Redesigning a minibinder against a Methylobacterium DUF302 protein

An exposed strand edge and the helix lying beside it form the surface that this 89-residue minibinder covers on its target, a DUF302 domain-containing protein from Methylobacterium. All structures and outcomes described here are computed predictions, and none comes from an experiment.

The target sequence is: MTETLDRLQTQVTEGGFTVVARVPHAKAAKGVGVDLRPTEVLIFGNPKGGTPLMACDQRIGLDLPLRALAWEDAAGKVWLAMPDPETFRSRYDLGTACDGPIQAMRAGIVRLMDKATEP

The starting binder is: MRYFQFYRKSGDRERILAIFSERGALLASSRDDESVVRELSRRFGLDARLVDGRYVIPRERLEELARKKVKKGDLEISLRDGDVIEVRV

The two are predicted to dock like this:
């Protein structure tokens, strides 16, 4: 699990993003006495991607910077996920004004996830 | 949200190749859109058209491929439902 986010962090850093935080949910869960299967978030972004969306609707700032979640399921399989920015359209009723920025962010997400899962 | 995901599979590892909307429009690809659509069209026998600057494959074909879990070599397609883009690593 940790290796997946380490690879993603390398890709986002090389891509000119700023890493904001790693959020080690499973480690934090041990601090409150809960044995949570491996679960961690990488938080990252840059103004070039986020600003056009917030110019459309400032409330999108609740969903930025970007987050990637890696976790290990009960079968021991590792997953990587990121929010689909299409959800911003329905959540804030944006219409078509933000279509360009939404598509640009989705394209970037797909490319980052592909590179992070490269052999 | 429902979408079609084409991916390359090696063992349990999934690598996203393309995502299409429930209506068949290309939403994103891992590389150049034209080359990815050309490969998918060749491998799966699809008829992709350019509509208002966006590649479109007939929804009925995507539904059939996903329902039947059609595989072409290491390429697979699934119908996904949710607010996230996710892959098996």
């Amino acid at each position: 699990m940790t290796e997946t986010l380490d690879r993603l962090q390398t890709q986002v850093t090389e891509g000119g993003f700023t890493v904001v935080a790693r959020v080690p949910h499973a480690k934090a869960a041990k601090g409150v006495g809960v044995d949570l299967r491996p679960t961690e978030v990488l938080i990252f972004g840059n103004p070039k991607g986020g600003t056009p969306l917030m110019a459309c609707d400032q409330r999108i700032g609740l969903d930025l910077p970007l987050r990637a979640l890696a976790w290990e399921d009960a079968a021991g399989k590792v997953w990587l996920a990121m929010p689909d920015p299409e959800t911003f359209r329905s959540r804030y009723d944006l219409g078509t004004a933000c279509d360009g920025p939404i598509q640009a962010m989705r394209a970037g997400i797909v490319r980052l996830m592909d590179k992070a899962t490269e052999p | 949200m429902r979408y079609f995901q084409f991916y390359r599979k090696s063992g349990d590892r999934e690598r996203i190749l393309a995502i299409f909307s429930e209506r068949g429009a290309l939403l994103a690809s891992s590389r150049d859109d034209e080359s990815v659509v050309r490969e998918l069209s060749r491998r799966f026998g699809l008829d992709a058209r350019l509509v208002d600057g966006r590649y479109v494959i007939p929804r009925e074909r995507l539904e059939e491929l996903a329902r039947k879990k059609v595989k072409k070599g290491d390429l697979e397609i699934s119908l996904r439902d949710g607010d996230v883009i996710e892959v098996r690593v």

The binder's last strand and its flanking residues, from Asp83 to Val89, pair through backbone hydrogen bonds with the target stretch from Val78 to Asp84. Other binder strands lie across the helix carrying target Arg106, Val110, Met113, Asp114 and Thr117. Each round alters the parent sequence, meaning the best design so far, and is judged against it. All changes are in the binder.

Round 1 tries Val84Tyr, at a position in the pairing strand that rests against target Ala81 and Met82. The change is predicted to be neutral, so valine stays. Tyrosine touches target Met82 and Pro83, apparently trading one modest contact for another.

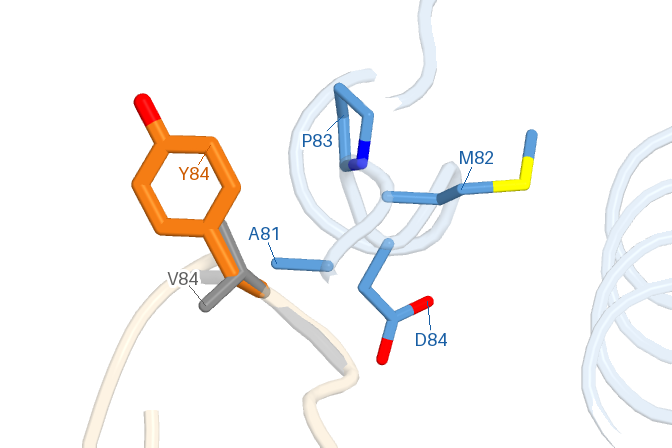
Val84Tyr, with the old side chain in gray, the new one in orange, and target Ala81, Met82, Pro83 and Asp84 in blue. Only one of the repeated predictions is pictured each time, with dashes for its possible hydrogen bonds; the description keeps to bonds found in a majority of the models.

Round 2 makes Arg15Gln in the second strand, where arginine forms a salt bridge with target Asp114 and lies along Thr117, Glu118 and Pro119. The variant ranks lower and is dropped. Glutamine keeps only the Thr117 contact, which suggests that this acidic patch prefers a long, positively charged partner.

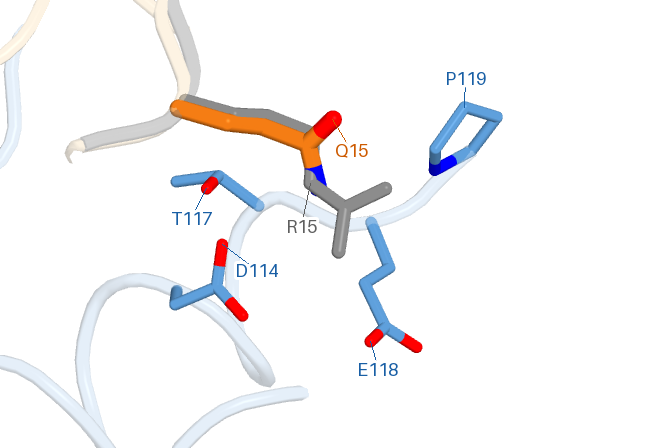
Arg15Gln beside target Asp114, Thr117, Glu118 and Pro119.

Round 3 brings Asp83Glu to the loop before the pairing strand. The aspartate shares a backbone hydrogen bond with target Asp84 and touches Thr87. The ranking is about the same, and the parent sequence stands. Glutamate keeps both contacts and adds a salt bridge to target Arg91, perhaps too exposed to water to be worth much.

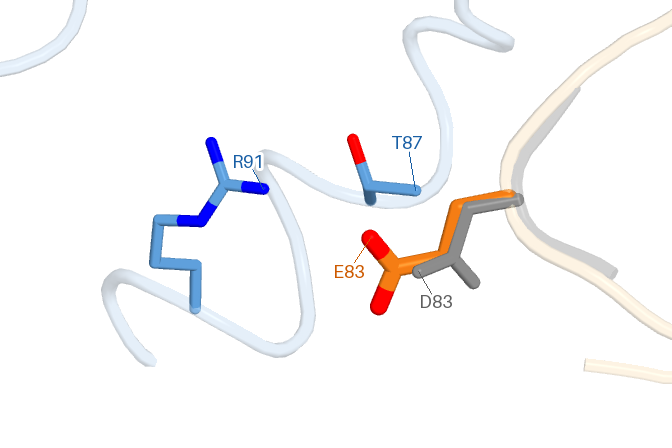
Asp83Glu with target Thr87 and Arg91.

Round 4 tests Val84Gln, again replacing the valine against target Ala81 and Met82. The calculation favors it, and Gln84 enters the parent sequence. Glutamine only grazes the target from Ala81 to Asp84, so the contacts do not explain the gain.

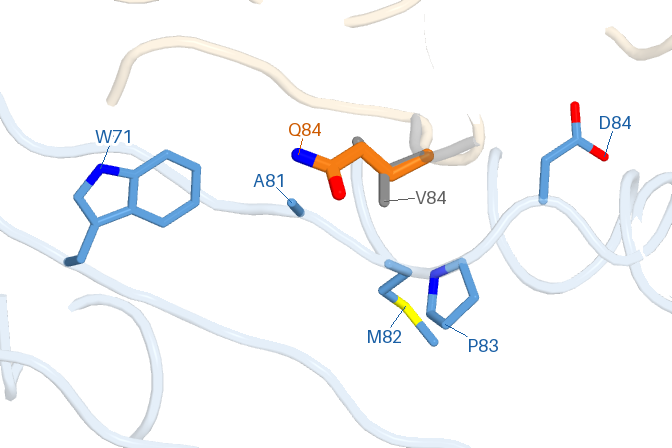
Val84Gln near target Trp71, Ala81, Met82, Pro83 and Asp84.

Round 5 combines Glu14Tyr + Tyr55Arg. Glu14, in the second strand, makes a backbone hydrogen bond to target Thr117, while Tyr55, in the fifth, has no lasting contact with the target. The pair underperforms in silico and is discarded. Tyr14 merely brushes Thr117, Arg55 stays out of the interface, and binder Val89 swaps its contact with target Trp79 for one with Thr117. The lost hydrogen bond could be responsible, as could a disturbance of the binder's own fold.

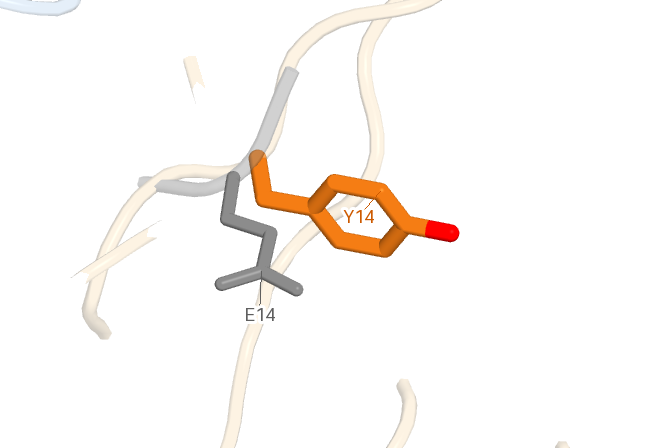
Glu14Tyr, with no target residue near enough to be drawn.

Round 6 pairs Arg15Gln + Val89Ile. Arg15 has its salt bridge to target Asp114, and the terminal Val89 nestles against target Thr4, Val78 and Trp79 while bonding to the Val78 backbone. Predicted affinity is far lower, and neither change is kept. Gln15 replaces the salt bridge with a hydrogen bond, while Ile89 retains valine's contacts and adds target Thr117. Losing the charge probably hurts again. The steeper fall than in round 2 hints that extra bulk at position 89 also costs something, though the parent sequences differ.

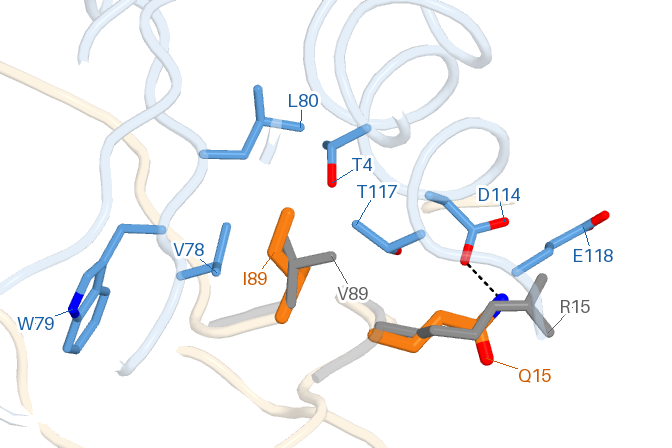
Arg15Gln + Val89Ile among target Thr4, Val78, Trp79, Asp114, Thr117 and Glu118.

Round 7 introduces Leu27Trp + Val89Gln. Leu27, in the third strand, leans on target Arg106, and Val89 sits by target Thr4, Val78 and Trp79. The combination is disfavored by the calculation and set aside. Trp27 keeps Arg106 and reaches target Glu86. Gln89 holds on to Val78 and gains target Thr117 but loses Thr4 and Trp79. A longer, polar side chain may fit that niche poorly, although the tryptophan could equally be at fault.

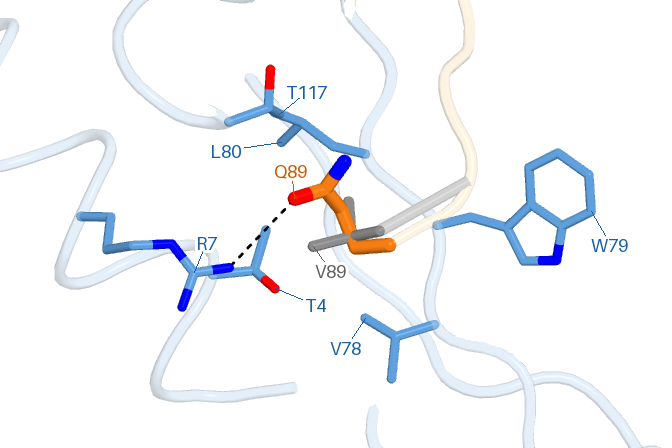
Val89Gln with target Thr4, Arg7, Val78, Trp79, Leu80 and Thr117.

Round 8 places Glu86Leu in the pairing strand, where glutamate touches target Ala81. The change is predicted to be deleterious, so glutamate remains. Leucine meets target Trp71 and Trp79 as well as Ala81, and binder Val89 picks up target Thr117. These added contacts look attractive and leave the result unexplained.

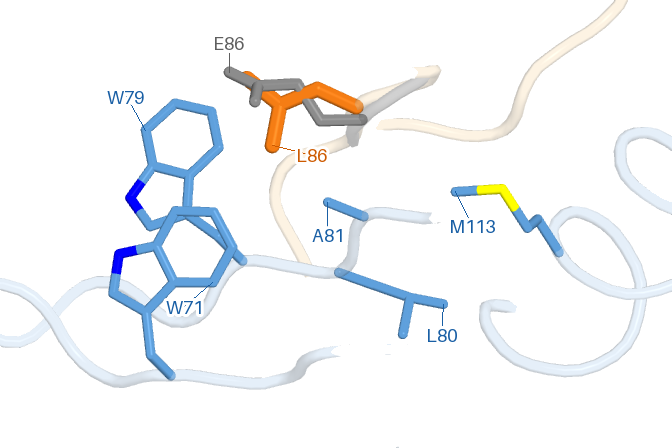
Glu86Leu near target Trp71, Trp79 and Ala81.

Round 9 joins Arg13Leu + Val87His. Arg13, in the second strand, lies near the similarly charged target Arg7, and Val87 pairs with the backbone of target Leu80. The variant ranks far lower and is rejected. It cannot be placed reliably on the target, so there are no new contacts to read. A bulky, polar histidine might disrupt strand pairing, but its effect cannot be separated from the loss of the arginine.

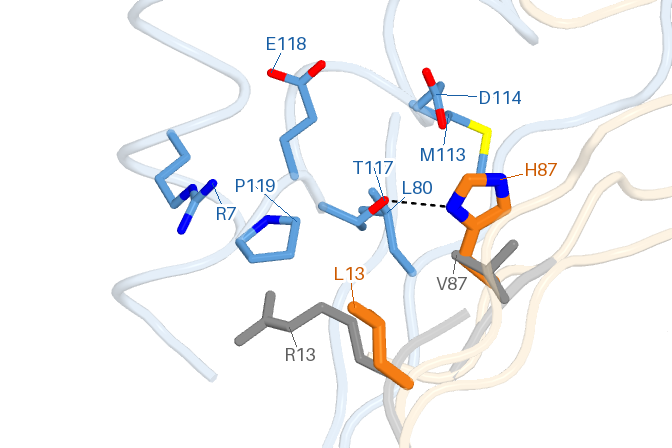
Arg13Leu + Val87His with target Arg7, Leu80, Met113 and Thr117.

Round 10 tries Tyr3Arg + Glu86Tyr. Tyr3, in the first strand, makes no consistent target contact, and Glu86 touches target Ala81. This pair outperforms the parent sequence in silico, and both changes carry forward. Arg3 forms a salt bridge with target Asp84, while Tyr86 lies against target Trp79 and Ala81. Either the charge pair or the aromatic packing could supply the gain. Since leucine also reaches Trp79 in round 8, simply touching that ring seems insufficient.

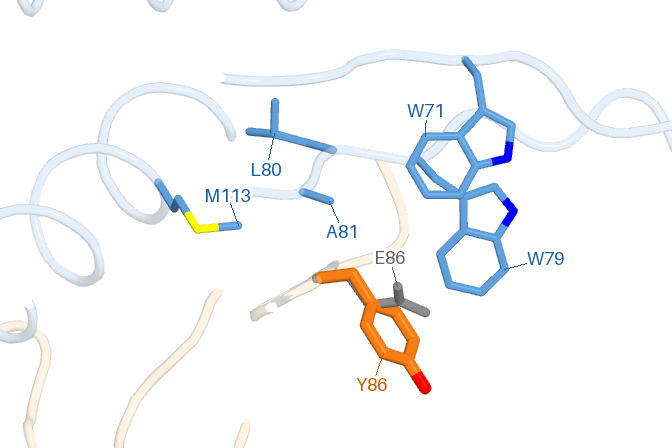
Glu86Tyr beside target Trp71, Trp79 and Ala81.

Round 11 makes Arg3Ser + Val87Asp, replacing the arginine that bridges to target Asp84 and the valine paired with target Leu80. The calculation strongly disfavors the variant, and it is dropped. Ser3 loses the bridge. Asp87 keeps the backbone pairing, touches target Met113 and hydrogen-bonds to Thr117, while other contacts rearrange and binder Arg15 loses a salt bridge to target Glu118. Removing the Arg3 bridge and putting a charge in greasy surroundings are both plausible costs.

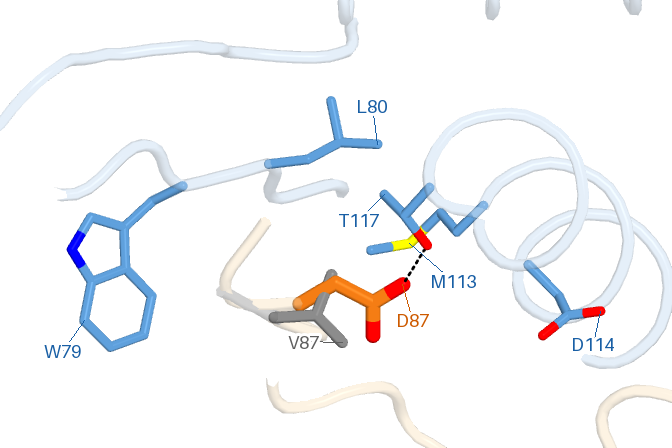
Val87Asp among target Trp79, Leu80, Met113, Asp114 and Thr117.

Round 12 tests Ile85Asp. This isoleucine in the pairing strand bonds to the backbone of target Met82 and rests against Asp84 and Met113. Predicted affinity is much lower, so Ile85 stays. No dependable bound arrangement emerges. Aspartate probably removes hydrophobic packing while bringing a negative charge close to target Asp84, and it is also a poor strand former.

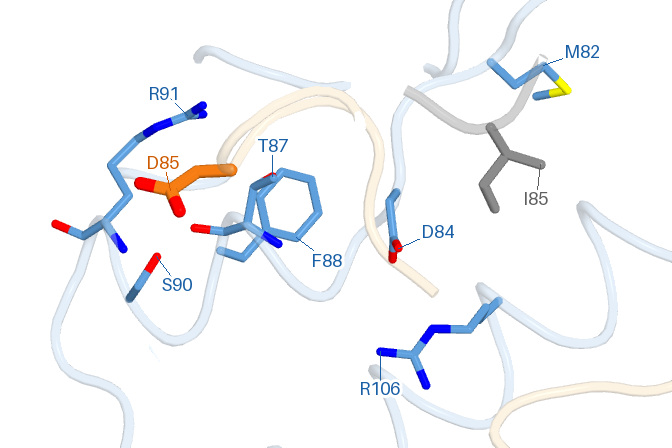
Ile85Asp, overlaid on the earlier design's pose, with target Met82, Asp84, Thr87, Phe88 and Arg106.

Round 13 turns to Arg31Gln, at a loop residue with a backbone hydrogen bond to target Arg111. The variant ranks about level with the parent sequence, which is retained. Glutamine makes the same bond, as expected for a contact that depends little on the side chain.

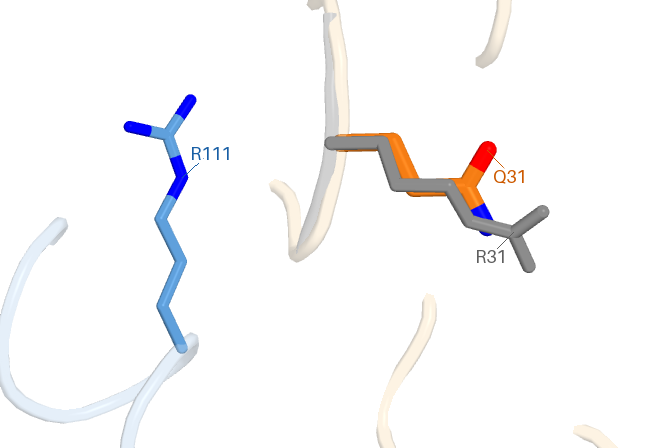
Arg31Gln next to target Arg111.

Round 14 makes Arg13Met. Arg13 sits near target Arg7, and also lies against Thr117 and hydrogen-bonds to its backbone. The change is predicted to be strongly deleterious and is not kept. As with the Leu13 variant, the binder's placement becomes uncertain. Neither hydrophobic side chain can donate a hydrogen bond, so arginine's polar grip on the helix end may outweigh any repulsion from Arg7.

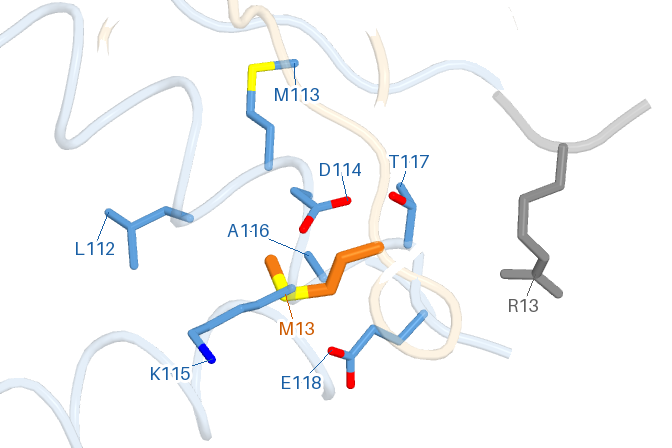
Arg13Met, overlaid on the earlier design's pose, with target Leu112 through Glu118.

Round 15 introduces Ser29Glu in the third strand, where serine lightly contacts target Val110 and Arg111. It underperforms by a wide margin in silico, and serine remains. The binder shifts, Glu29 finds no stable partner, and binder Arg13 and Ile16 lose target Thr117 and Met113, respectively. There may be too little room here for a longer, charged side chain.

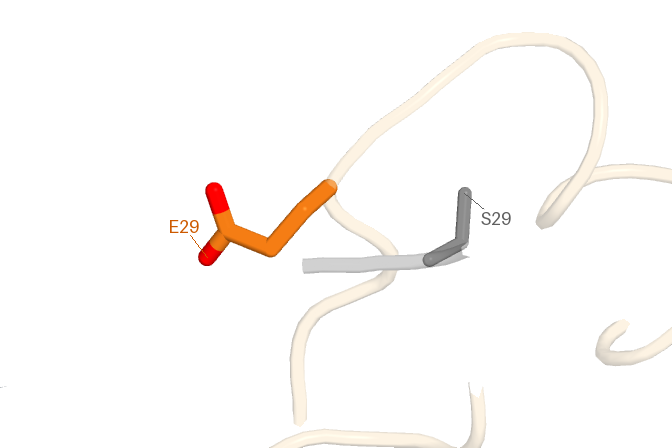
Ser29Glu, with the old binder overlaid on the new pose and no target residue near enough to be drawn.

Round 16 tries Val89Ala. In the current parent sequence, this valine touches target Thr4, Val78, Trp79 and Leu80 and bonds to the Val78 backbone. The change is predicted to be beneficial and is adopted. Alanine keeps all of these but Leu80. Elsewhere, binder Glu14 bonds to target Thr117 in place of Arg13, binder Val87 gains target Met113, and binder Ile16 trades Met113 for Asp114. A smaller terminal residue may let the sheet settle more comfortably, which would fit the lower ranking of the pairs containing isoleucine or glutamine here.

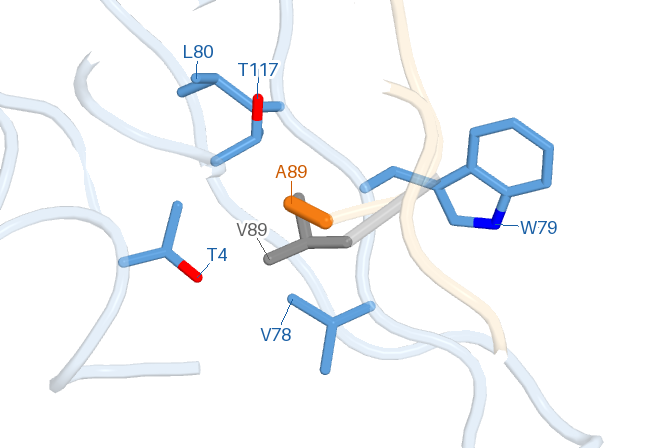
Val89Ala with target Thr4, Val78, Trp79, Leu80 and Thr117.

The best design overall carries Tyr3Arg + Val84Gln + Glu86Tyr + Val89Ala. It ranks far higher than the starting binder, and its interface is predicted with confidence.

Its sequence is: MRRFQFYRKSGDRERILAIFSERGALLASSRDDESVVRELSRRFGLDARLVDGRYVIPRERLEELARKKVKKGDLEISLRDGDQIYVRA

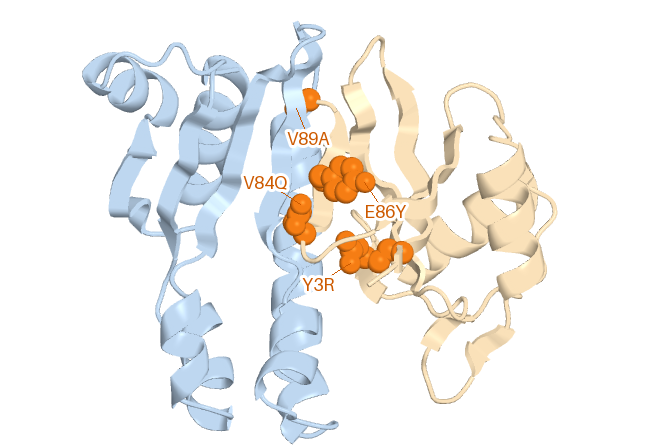
The whole final complex, with the target in pale blue, the binder in pale orange, and side chains that differ from the start as orange spheres.

Against this target, the predictions favor a binder strand that pairs with the backbone of target Val78, Leu80, Met82 and Asp84. Along that strand they prefer hydrophobic Ile85, probably hydrophobic Val87, and a small alanine at 89. Glutamine is preferred to valine at 84 for no evident structural reason. Binder Tyr86 against target Trp79 and binder Arg3 opposite target Asp84 are favored together, with their separate contributions unknown.

Along the target helix, the predictions favor keeping binder Arg15 for the acidic Asp114 and Glu118, Arg13 for the backbone at the helix end, and a small Ser29. Binder Ile16, Ile19, Leu27 and Ala28 supply nonpolar cover for target Arg106 and Val110, though none is tested alone, while positions 31 and 83 tolerate the polar swaps tried. The changes to avoid are acids at 29 or 85, removal of the arginine at 13 or 15, leucine at 86 and, on the weaker evidence of paired changes, polar residues at 87 or larger ones at 89.